Student: One tryptophan stands out at this site on the 10 kDa chaperonin: a broad aromatic surface set among strands, with loops close by. I want to know what a small helical binder should place around it. These are the two chains.
Target, 10 kDa chaperonin: MKLRPLHDWVVIQRDERPRSLLWTPDKPANTGEVVAVGHQVKEVAVGARIQFNPYAGLDVTANGHTWLFINEAEISVIFD
Starting binder, 66 residues: SDSDEEDERALAEARDTIRNMDENFRAGKFSPSDLIDLIASIRDSFDNPRADALFDEFEAKLRAAQ
The tryptophan is the target's Trp9. What does the starting binder put near it, and how are changes judged?

Tutor: Binder Phe30, in a loop, and Leu38, on helix 2, both rest against Trp9. Helix 1 runs past target Leu58, Val60 and Thr61, while helix 2 also reaches target residues Lys2 to His7. Structures and effects alike are computed, not measured: each effect is read by comparing how a structure prediction model scores the interfaces. The design to beat at any moment is the incumbent.

Student: Step 1 is E13F + D37F. Glu13 is on helix 1 and Asp37 on helix 2. What happens when both become phenylalanine?

Tutor: The pair is predicted to bind much more weakly, so the incumbent stays. Glu13 lies against target Thr61 and Ala62, and its side chain hydrogen-bonds to the backbone of Asn63 and Gly64. Asp37 hydrogen-bonds to target His7. With both changed, the model no longer places the binder reliably. Phenylalanine cannot replace an acid's hydrogen bonds, which may be part of the reason, but the pair doesn't show which mutation matters more.

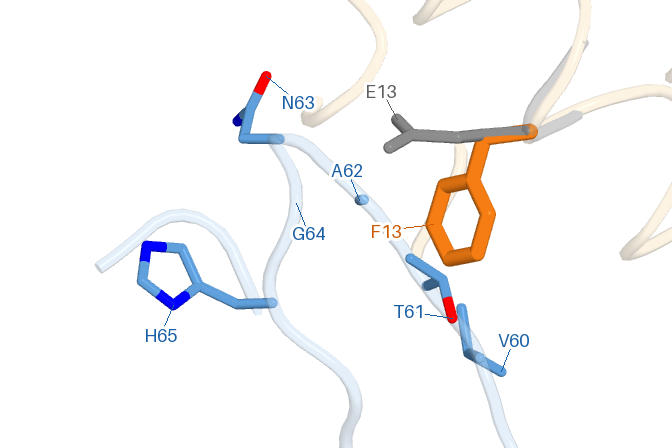
E13F on the binder, laid onto the earlier design's pose, near target Thr61, Ala62, Asn63 and Gly64; the old side chain is gray, the new one orange and the target's residues blue. In every panel, a dashed line is a polar contact in that particular model; the description keeps to bonds found in a majority of the models.

Student: Step 2 moves along helix 2 with S45A + F46Y. What do a smaller residue at 45 and an added hydroxyl at 46 do?

Tutor: Together they come out ahead in the prediction, and both are carried forward. Ser45 loses its side-chain hydrogen bond to the backbone of target Lys2, and its own backbone bond to Asn63 goes too; Ala45 rests on Lys2 and Leu3 instead. Tyr46 keeps Phe46's contact with Thr61 and Ala62 and adds a hydrogen bond to the backbone of Thr61. A ring that also offers a polar group plausibly suits this spot, though the gain belongs to the pair.

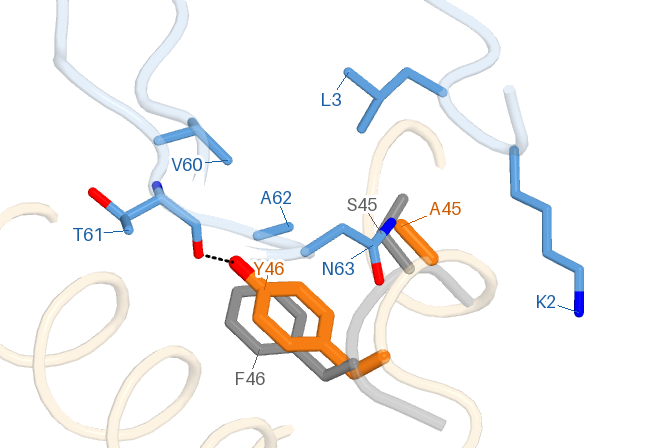
S45A and F46Y on the binder, with target Lys2, Leu3, Thr61, Ala62 and Asn63.

Student: Step 3 is N24K + D37E, a longer, charged side chain on helix 1 and a longer acid on helix 2. Does the extra reach help?

Tutor: It is predicted to be neutral, so neither mutation is kept. Asn24 only touches target Leu58; Lys24 keeps that and hydrogen-bonds to the backbone of Tyr55 and Gly57. Glu37 holds the bond to His7 and adds one to Trp9. The contacts don't explain why these additions bring no predicted gain.

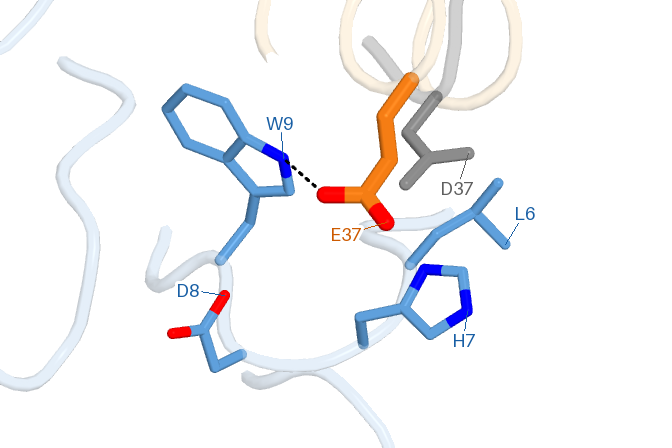
D37E on the binder, near target His7, Asp8 and Trp9.

Student: Step 4 shortens one acid and swaps a small polar residue for a greasy one: E13D + S41M. How does that compare?

Tutor: There is no real predicted difference, and the incumbent stands. Asp13 keeps every contact Glu13 had. On helix 2, Ser41 bonds to the backbone of target Arg4 and Leu6; Met41 gives that up and covers Pro5, Leu6, Trp9 and Phe69. Hydrophobic contact may be making up for the lost hydrogen bonds.

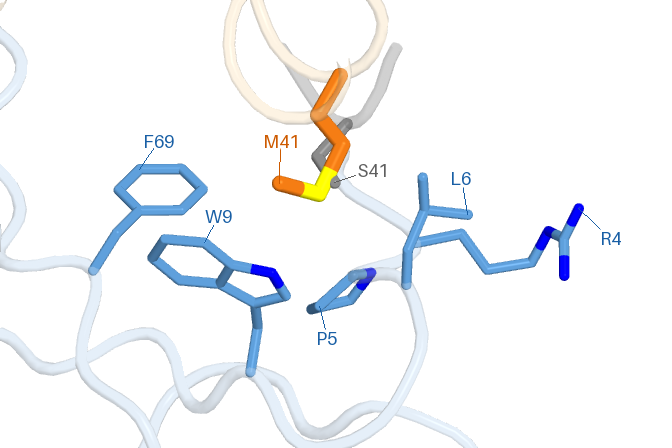
S41M on the binder, with target Arg4, Pro5, Leu6, Trp9 and Phe69.

Student: Step 5 stays on helix 1 with E13H + M21Y. Can histidine stand in for the acid, with tyrosine in place of methionine?

Tutor: This pair falls far behind in the prediction and is dropped. Glu13 has the contacts described before, and Met21 sits against target Leu58. In the variant the binder has no dependable placement, so there are no new contacts to interpret. Losing the acid's negative charge may contribute, but Tyr21 could equally be at fault.

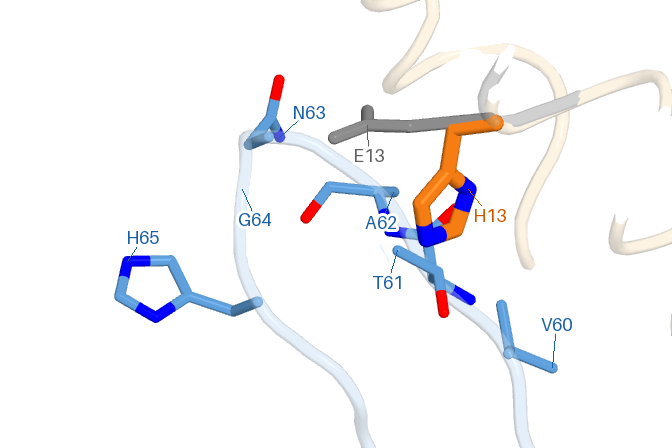
E13H on the binder, laid onto the earlier design's pose, near target Thr61, Ala62, Asn63 and Gly64.

Student: Step 6 removes two acids from helix 2: D37I + D44S. What becomes of their partners?

Tutor: The net effect is predicted to be neutral, and the incumbent keeps both acids. Ile37 trades the hydrogen bond to His7 for contact with Leu6 and His7. Ser44 gives up Asp44's salt bridge with target Arg4 but bonds to the backbone of Lys2. Each loss comes with a replacement contact, which may be why the balance holds.

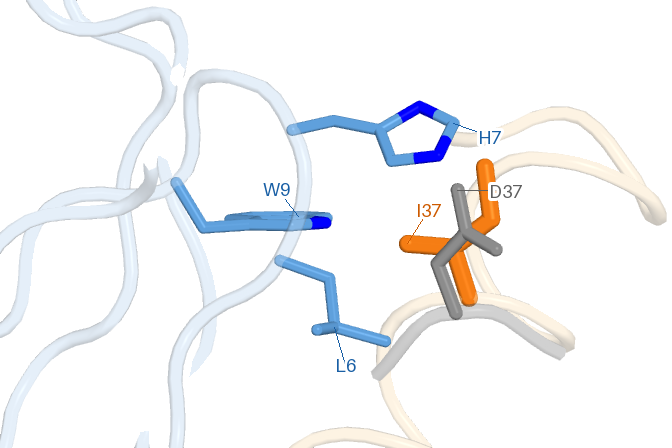
D37I on the binder, near target Leu6 and His7.

Student: Step 7 is L38V + I42P, both on the face of helix 2 that meets the target's strands. What follows?

Tutor: A large predicted loss, so neither is kept. Val38 still touches Trp9, Leu58 and Phe69. Ile42 reaches Leu3, Val60 and Phe69, but Pro42 keeps only Val60, and the backbone pairing between Ser41 and Arg4 disappears. Proline tends to disrupt a helix, so it is a likely contributor, though Val38 isn't cleared.

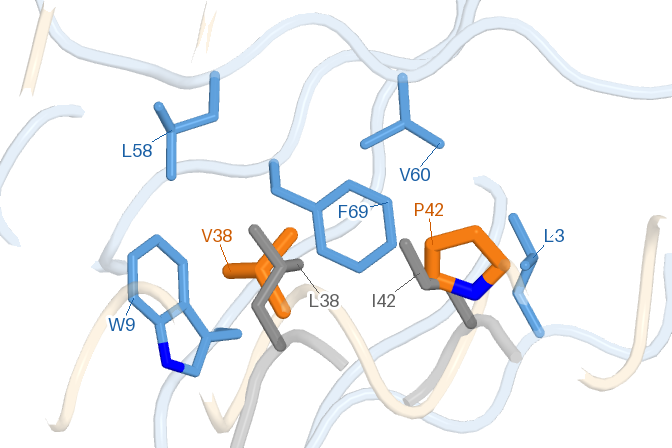
L38V and I42P on the binder, with target Leu3, Trp9, Leu58, Val60 and Phe69.

Student: Step 8 brings N24K back, now beside I42A. How much does trimming position 42 matter?

Tutor: Surprisingly little: the pair is predicted to be neutral, and the incumbent remains. Ala42 only grazes Leu3 and Val60 and loses Phe69. Lys24 again bonds to the backbone of Tyr55 and Gly57, which may offset the lost packing.

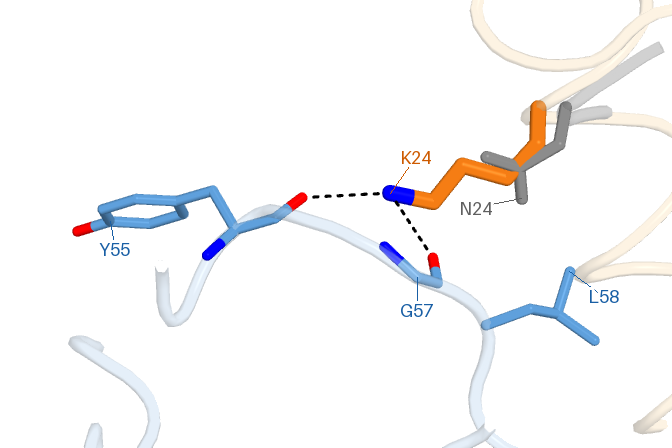
N24K on the binder, with target Tyr55, Gly57 and Leu58.

Student: Step 9 keeps things hydrophobic with L35F + I42L, both on helix 2. Is shape alone enough to shift the result?

Tutor: The pair is predicted to bind much more weakly and is rejected. Leu35 had only a marginal touch on Leu58, and Phe35 has no lasting contact. Leu42 keeps Val60 but loses Leu3 and Phe69. Ser41's backbone pairing with Arg4 goes as well. Since Ala42 also gives up contacts without a predicted penalty in its own pair, the contacts don't fully explain so large a drop.

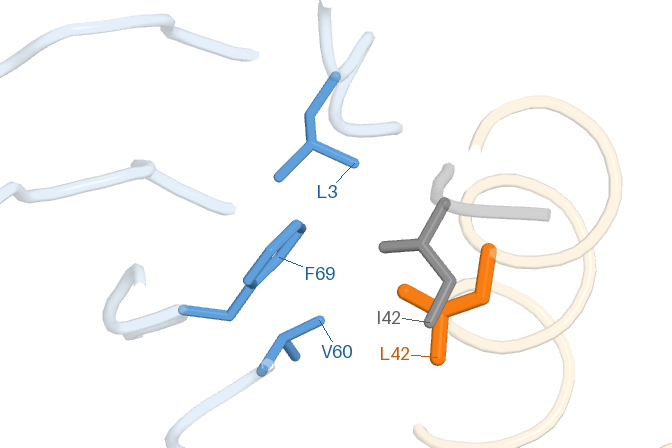
I42L on the binder, near target Leu3, Val60 and Phe69.

Student: Step 10 is L35E + D47E. One puts a charge on helix 2, the other lengthens an acid in the loop after it. Any effect?

Tutor: Essentially none is predicted, so the incumbent is unchanged. Glu35 brushes Leu58 just as Leu35 did. Glu47 rests on target Lys2 and forms a salt bridge with it, where Asp47 had only a slight touch. Opposite charges suit each other there, yet the pair gains nothing overall.

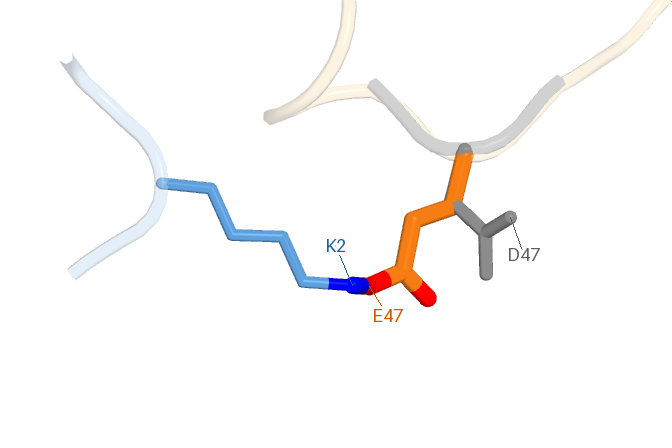
D47E on the binder, with target Lys2.

Student: Step 11 is T17I + D44Q, a greasy residue on helix 1 and a neutral one on helix 2. What does the model make of it?

Tutor: It is predicted to be strongly deleterious, and the incumbent holds. Ile17 still meets Val60 but cannot make Thr17's side-chain hydrogen bond to the backbone of Thr61. Gln44 loses the salt bridge with Arg4 and finds no steady partner. Asn20's bond to the backbone of Asp59 is lost too. Fewer polar contacts may weaken the fit, but the two mutations can't be separated.

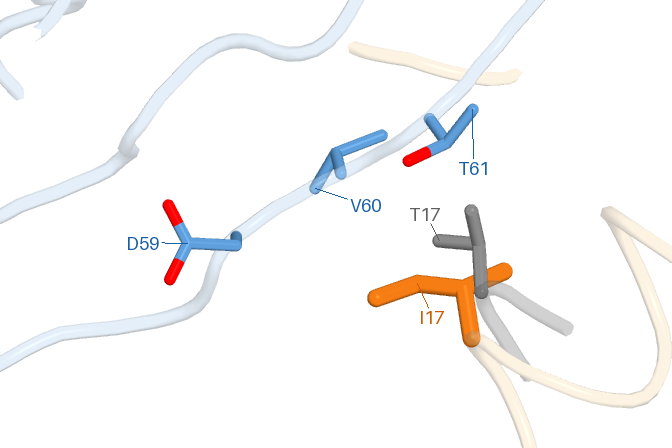
T17I on the binder, near target Asp59, Val60 and Thr61.

Student: Step 12 returns to two positions already changed: A45G + Y46N. How do the smaller side chains fare?

Tutor: Far behind the incumbent in the prediction, so Ala45 and Tyr46 stay. Gly45 no longer touches Lys2 or Leu3. Asn46 leaves Thr61 and Ala62 and contacts Met1 instead. Losing the aromatic ring probably strips away useful packing, although Gly45 may share the blame.

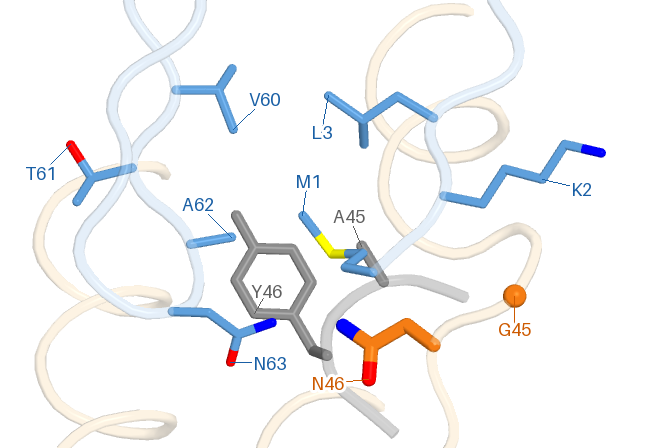
Y46N and A45G on the binder, with target Met1, Lys2, Leu3, Thr61 and Ala62.

Student: Step 13 charges helix 1 with N20D + N24R. Does the target's Leu58 region accept that?

Tutor: It seems to, since the pair is predicted to be neutral, but neither mutation is adopted. Asp20 still touches Leu58 but loses Asn20's bond to the backbone of Asp59. Arg24 leaves Leu58 and bonds to the backbone of Gly57. A polar contact gained for one lost could account for the even result.

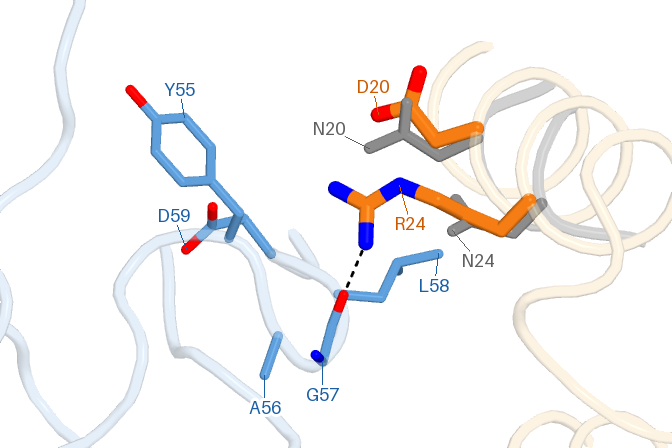
N24R and N20D on the binder, near target Gly57, Leu58 and Asp59.

Student: Step 14 tries D37E again, this time with R9Q near the start of helix 1. Does the new partner change the picture?

Tutor: Yes, this pair is predicted to be beneficial, and both mutations join the incumbent. Arg9 had no steady contact, and Gln9 merely skims Gly64. Glu37 hydrogen-bonds to His7 and Trp9 and lies against His7, despite sitting near the like-charged Asp8. The longer acid's reach may help, but D37E was neutral beside N24K, so it can't claim the gain alone.

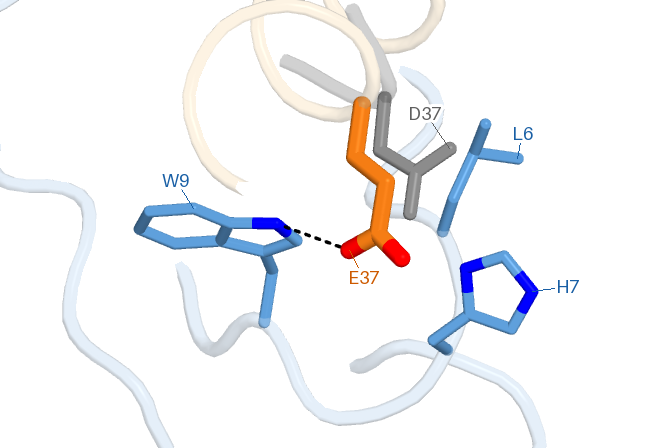
D37E on the binder, with target His7 and Trp9.

Student: Step 15 is E13W + L38I, a large aromatic on helix 1 and a reshaped hydrophobe on helix 2. What is the verdict?

Tutor: A large predicted loss; the incumbent survives. Trp13 bonds to the backbone of Thr61 and touches Ala62, but loses Asn63 and Gly64. Ile38 meets Trp9, Leu58 and Phe69 while losing Val60. Thr17 and Asn20 also lose contacts. Tryptophan's bulk may crowd helix 1, though Ile38 remains a possible cause.

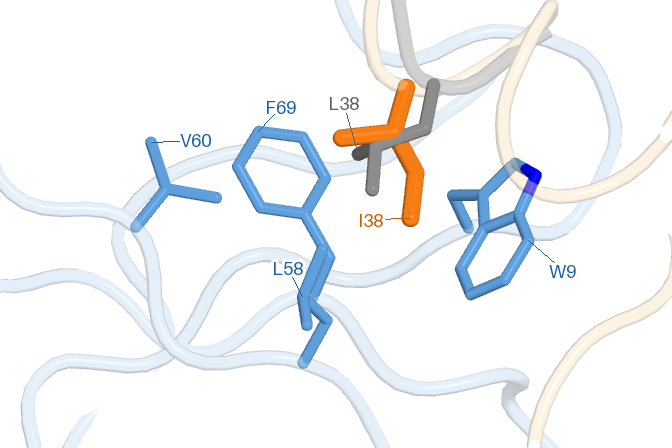
L38I on the binder, near target Trp9, Leu58, Val60 and Phe69.

Student: Step 16 is M21I + D34E. Position 34 is on helix 2, close to Trp9. Does either change register?

Tutor: Not noticeably: the prediction is neutral and the incumbent stays. Ile21 keeps Met21's contact with Leu58, as one hydrophobe replacing another might. Glu34 only skirts Trp9 and Asn71, little more than Asp34 did.

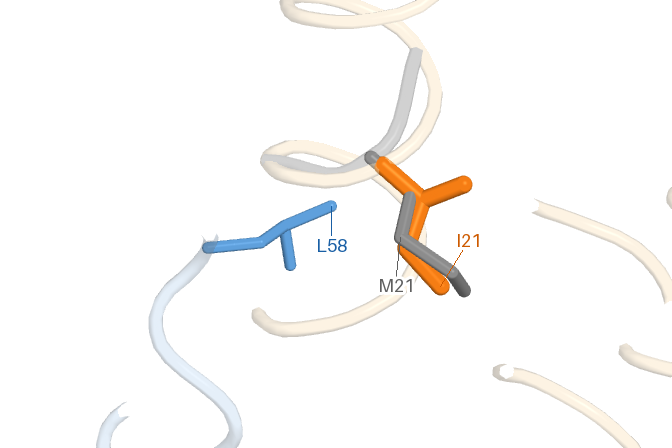
M21I on the binder, with target Leu58.

Student: Step 17 combines two acid-for-acid swaps seen before, E13D + D47E. Do they add up to anything?

Tutor: They are predicted to leave binding about where it was, so neither is carried on. Asp13 again holds Thr61, Ala62 and the backbone of Asn63 and Gly64. Glu47 keeps the salt bridge to Lys2 and adds packing. Charge is preserved at both positions, which fits the lack of change.

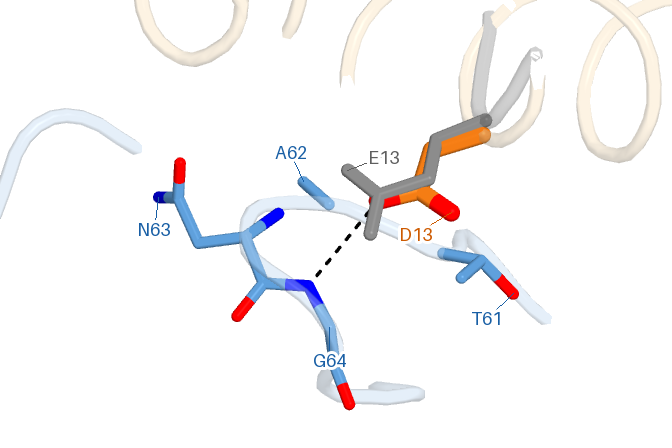
E13D on the binder, near target Thr61, Ala62, Asn63 and Gly64.

Student: Step 18 works beside Trp9 with F30L + D34Q. Is giving up the aromatic ring at 30 costly?

Tutor: Not in this pair, which is predicted to bind more tightly; both mutations are carried forward. Leu30 keeps Leu58 but loses Trp9 and Gly57. Gln34 now lies against Trp9 and hydrogen-bonds to Asn71, and Leu38 touches Trp9 too. A neutral polar side chain may suit position 34 better than an acid, but the gain isn't assigned to either mutation.

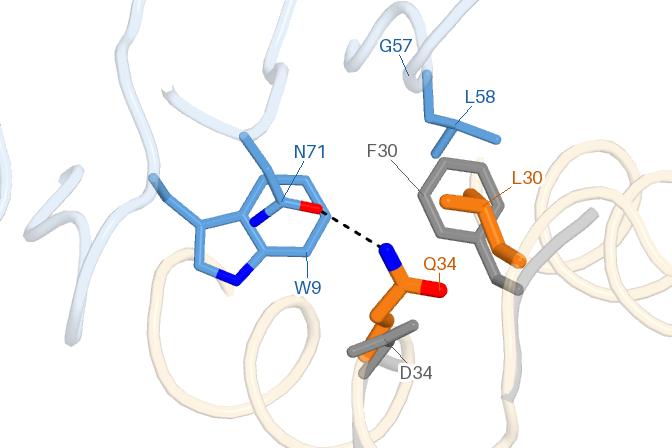
F30L and D34Q on the binder, with target Trp9, Gly57, Leu58 and Asn71.

Student: Step 19 is E13T + S41W. What happens with a short, uncharged residue at 13 and a bulky ring at 41?

Tutor: The pair is predicted to be severely deleterious, and the incumbent is kept. Glu13's contacts and Ser41's bonds to Arg4 and Leu6 have no reliable replacement, because the model cannot settle the binder's position. Threonine lacks the acid's charge and reach, a possible cause, but Trp41 could also be to blame.

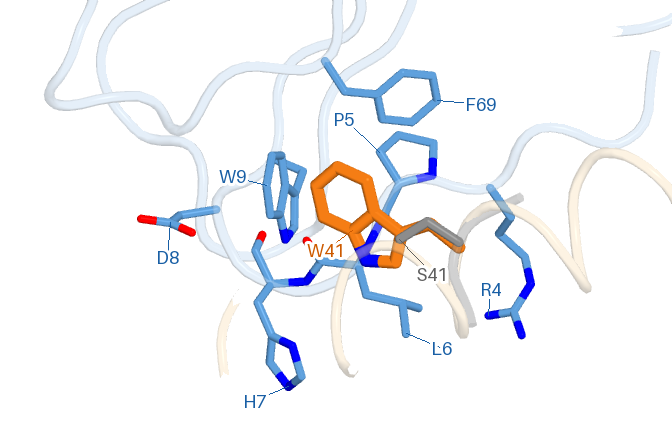
S41W on the binder, laid onto the earlier design's pose, near target Arg4, Pro5, Leu6, Trp9 and Phe69.

Student: So which design finishes best?

Tutor: The incumbent from step 18, carrying R9Q, F30L, D34Q, D37E, S45A and F46Y. It is predicted to bind much more tightly than the starting design.
Final design: SDSDEEDEQALAEARDTIRNMDENFRAGKLSPSQLIELIASIRDAYDNPRADALFDEFEAKLRAAQ

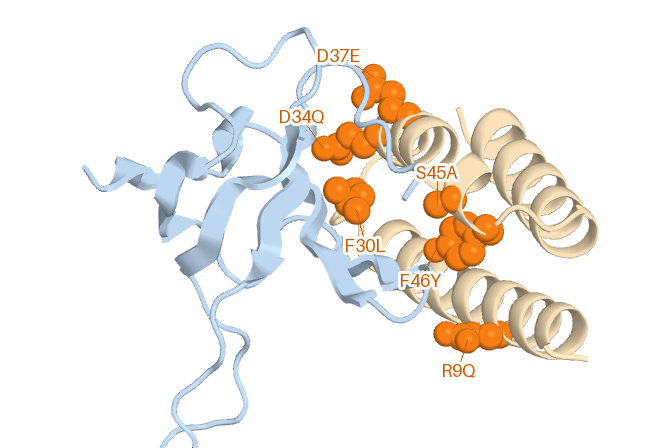
The whole final complex, target pale blue and binder pale orange, with the side chains that differ from the start as orange spheres.

Student: What does this target want from a binder, then?

Tutor: The predictions favor an acid at 13, facing Thr61 to Gly64. Aspartate is tolerated, while phenylalanine, histidine, tryptophan and threonine all appear in pairs that lose badly, though never alone. They also favor hydrophobes at 38 and 42 against Trp9, Val60 and Phe69. Leucine is the safer choice at 38, since valine and isoleucine both sit in losing pairs. At 42, alanine passes, while proline and leucine come with large losses.

At 46, an aromatic looks useful, ideally tyrosine; next to it, alanine at 45 does better than glycine, though those two changed together. Near Trp9, glutamine at 34 and glutamate at 37 belong to the improved design, but 37 also accepts aspartate or isoleucine. Along Leu58, positions 20, 21 and 24 look forgiving, apart from an unresolved tyrosine at 21. What to avoid is a proline within helix 2, loss of the acid at 13, and the assumption that every added contact helps. Whether any of these designs really binds remains unknown.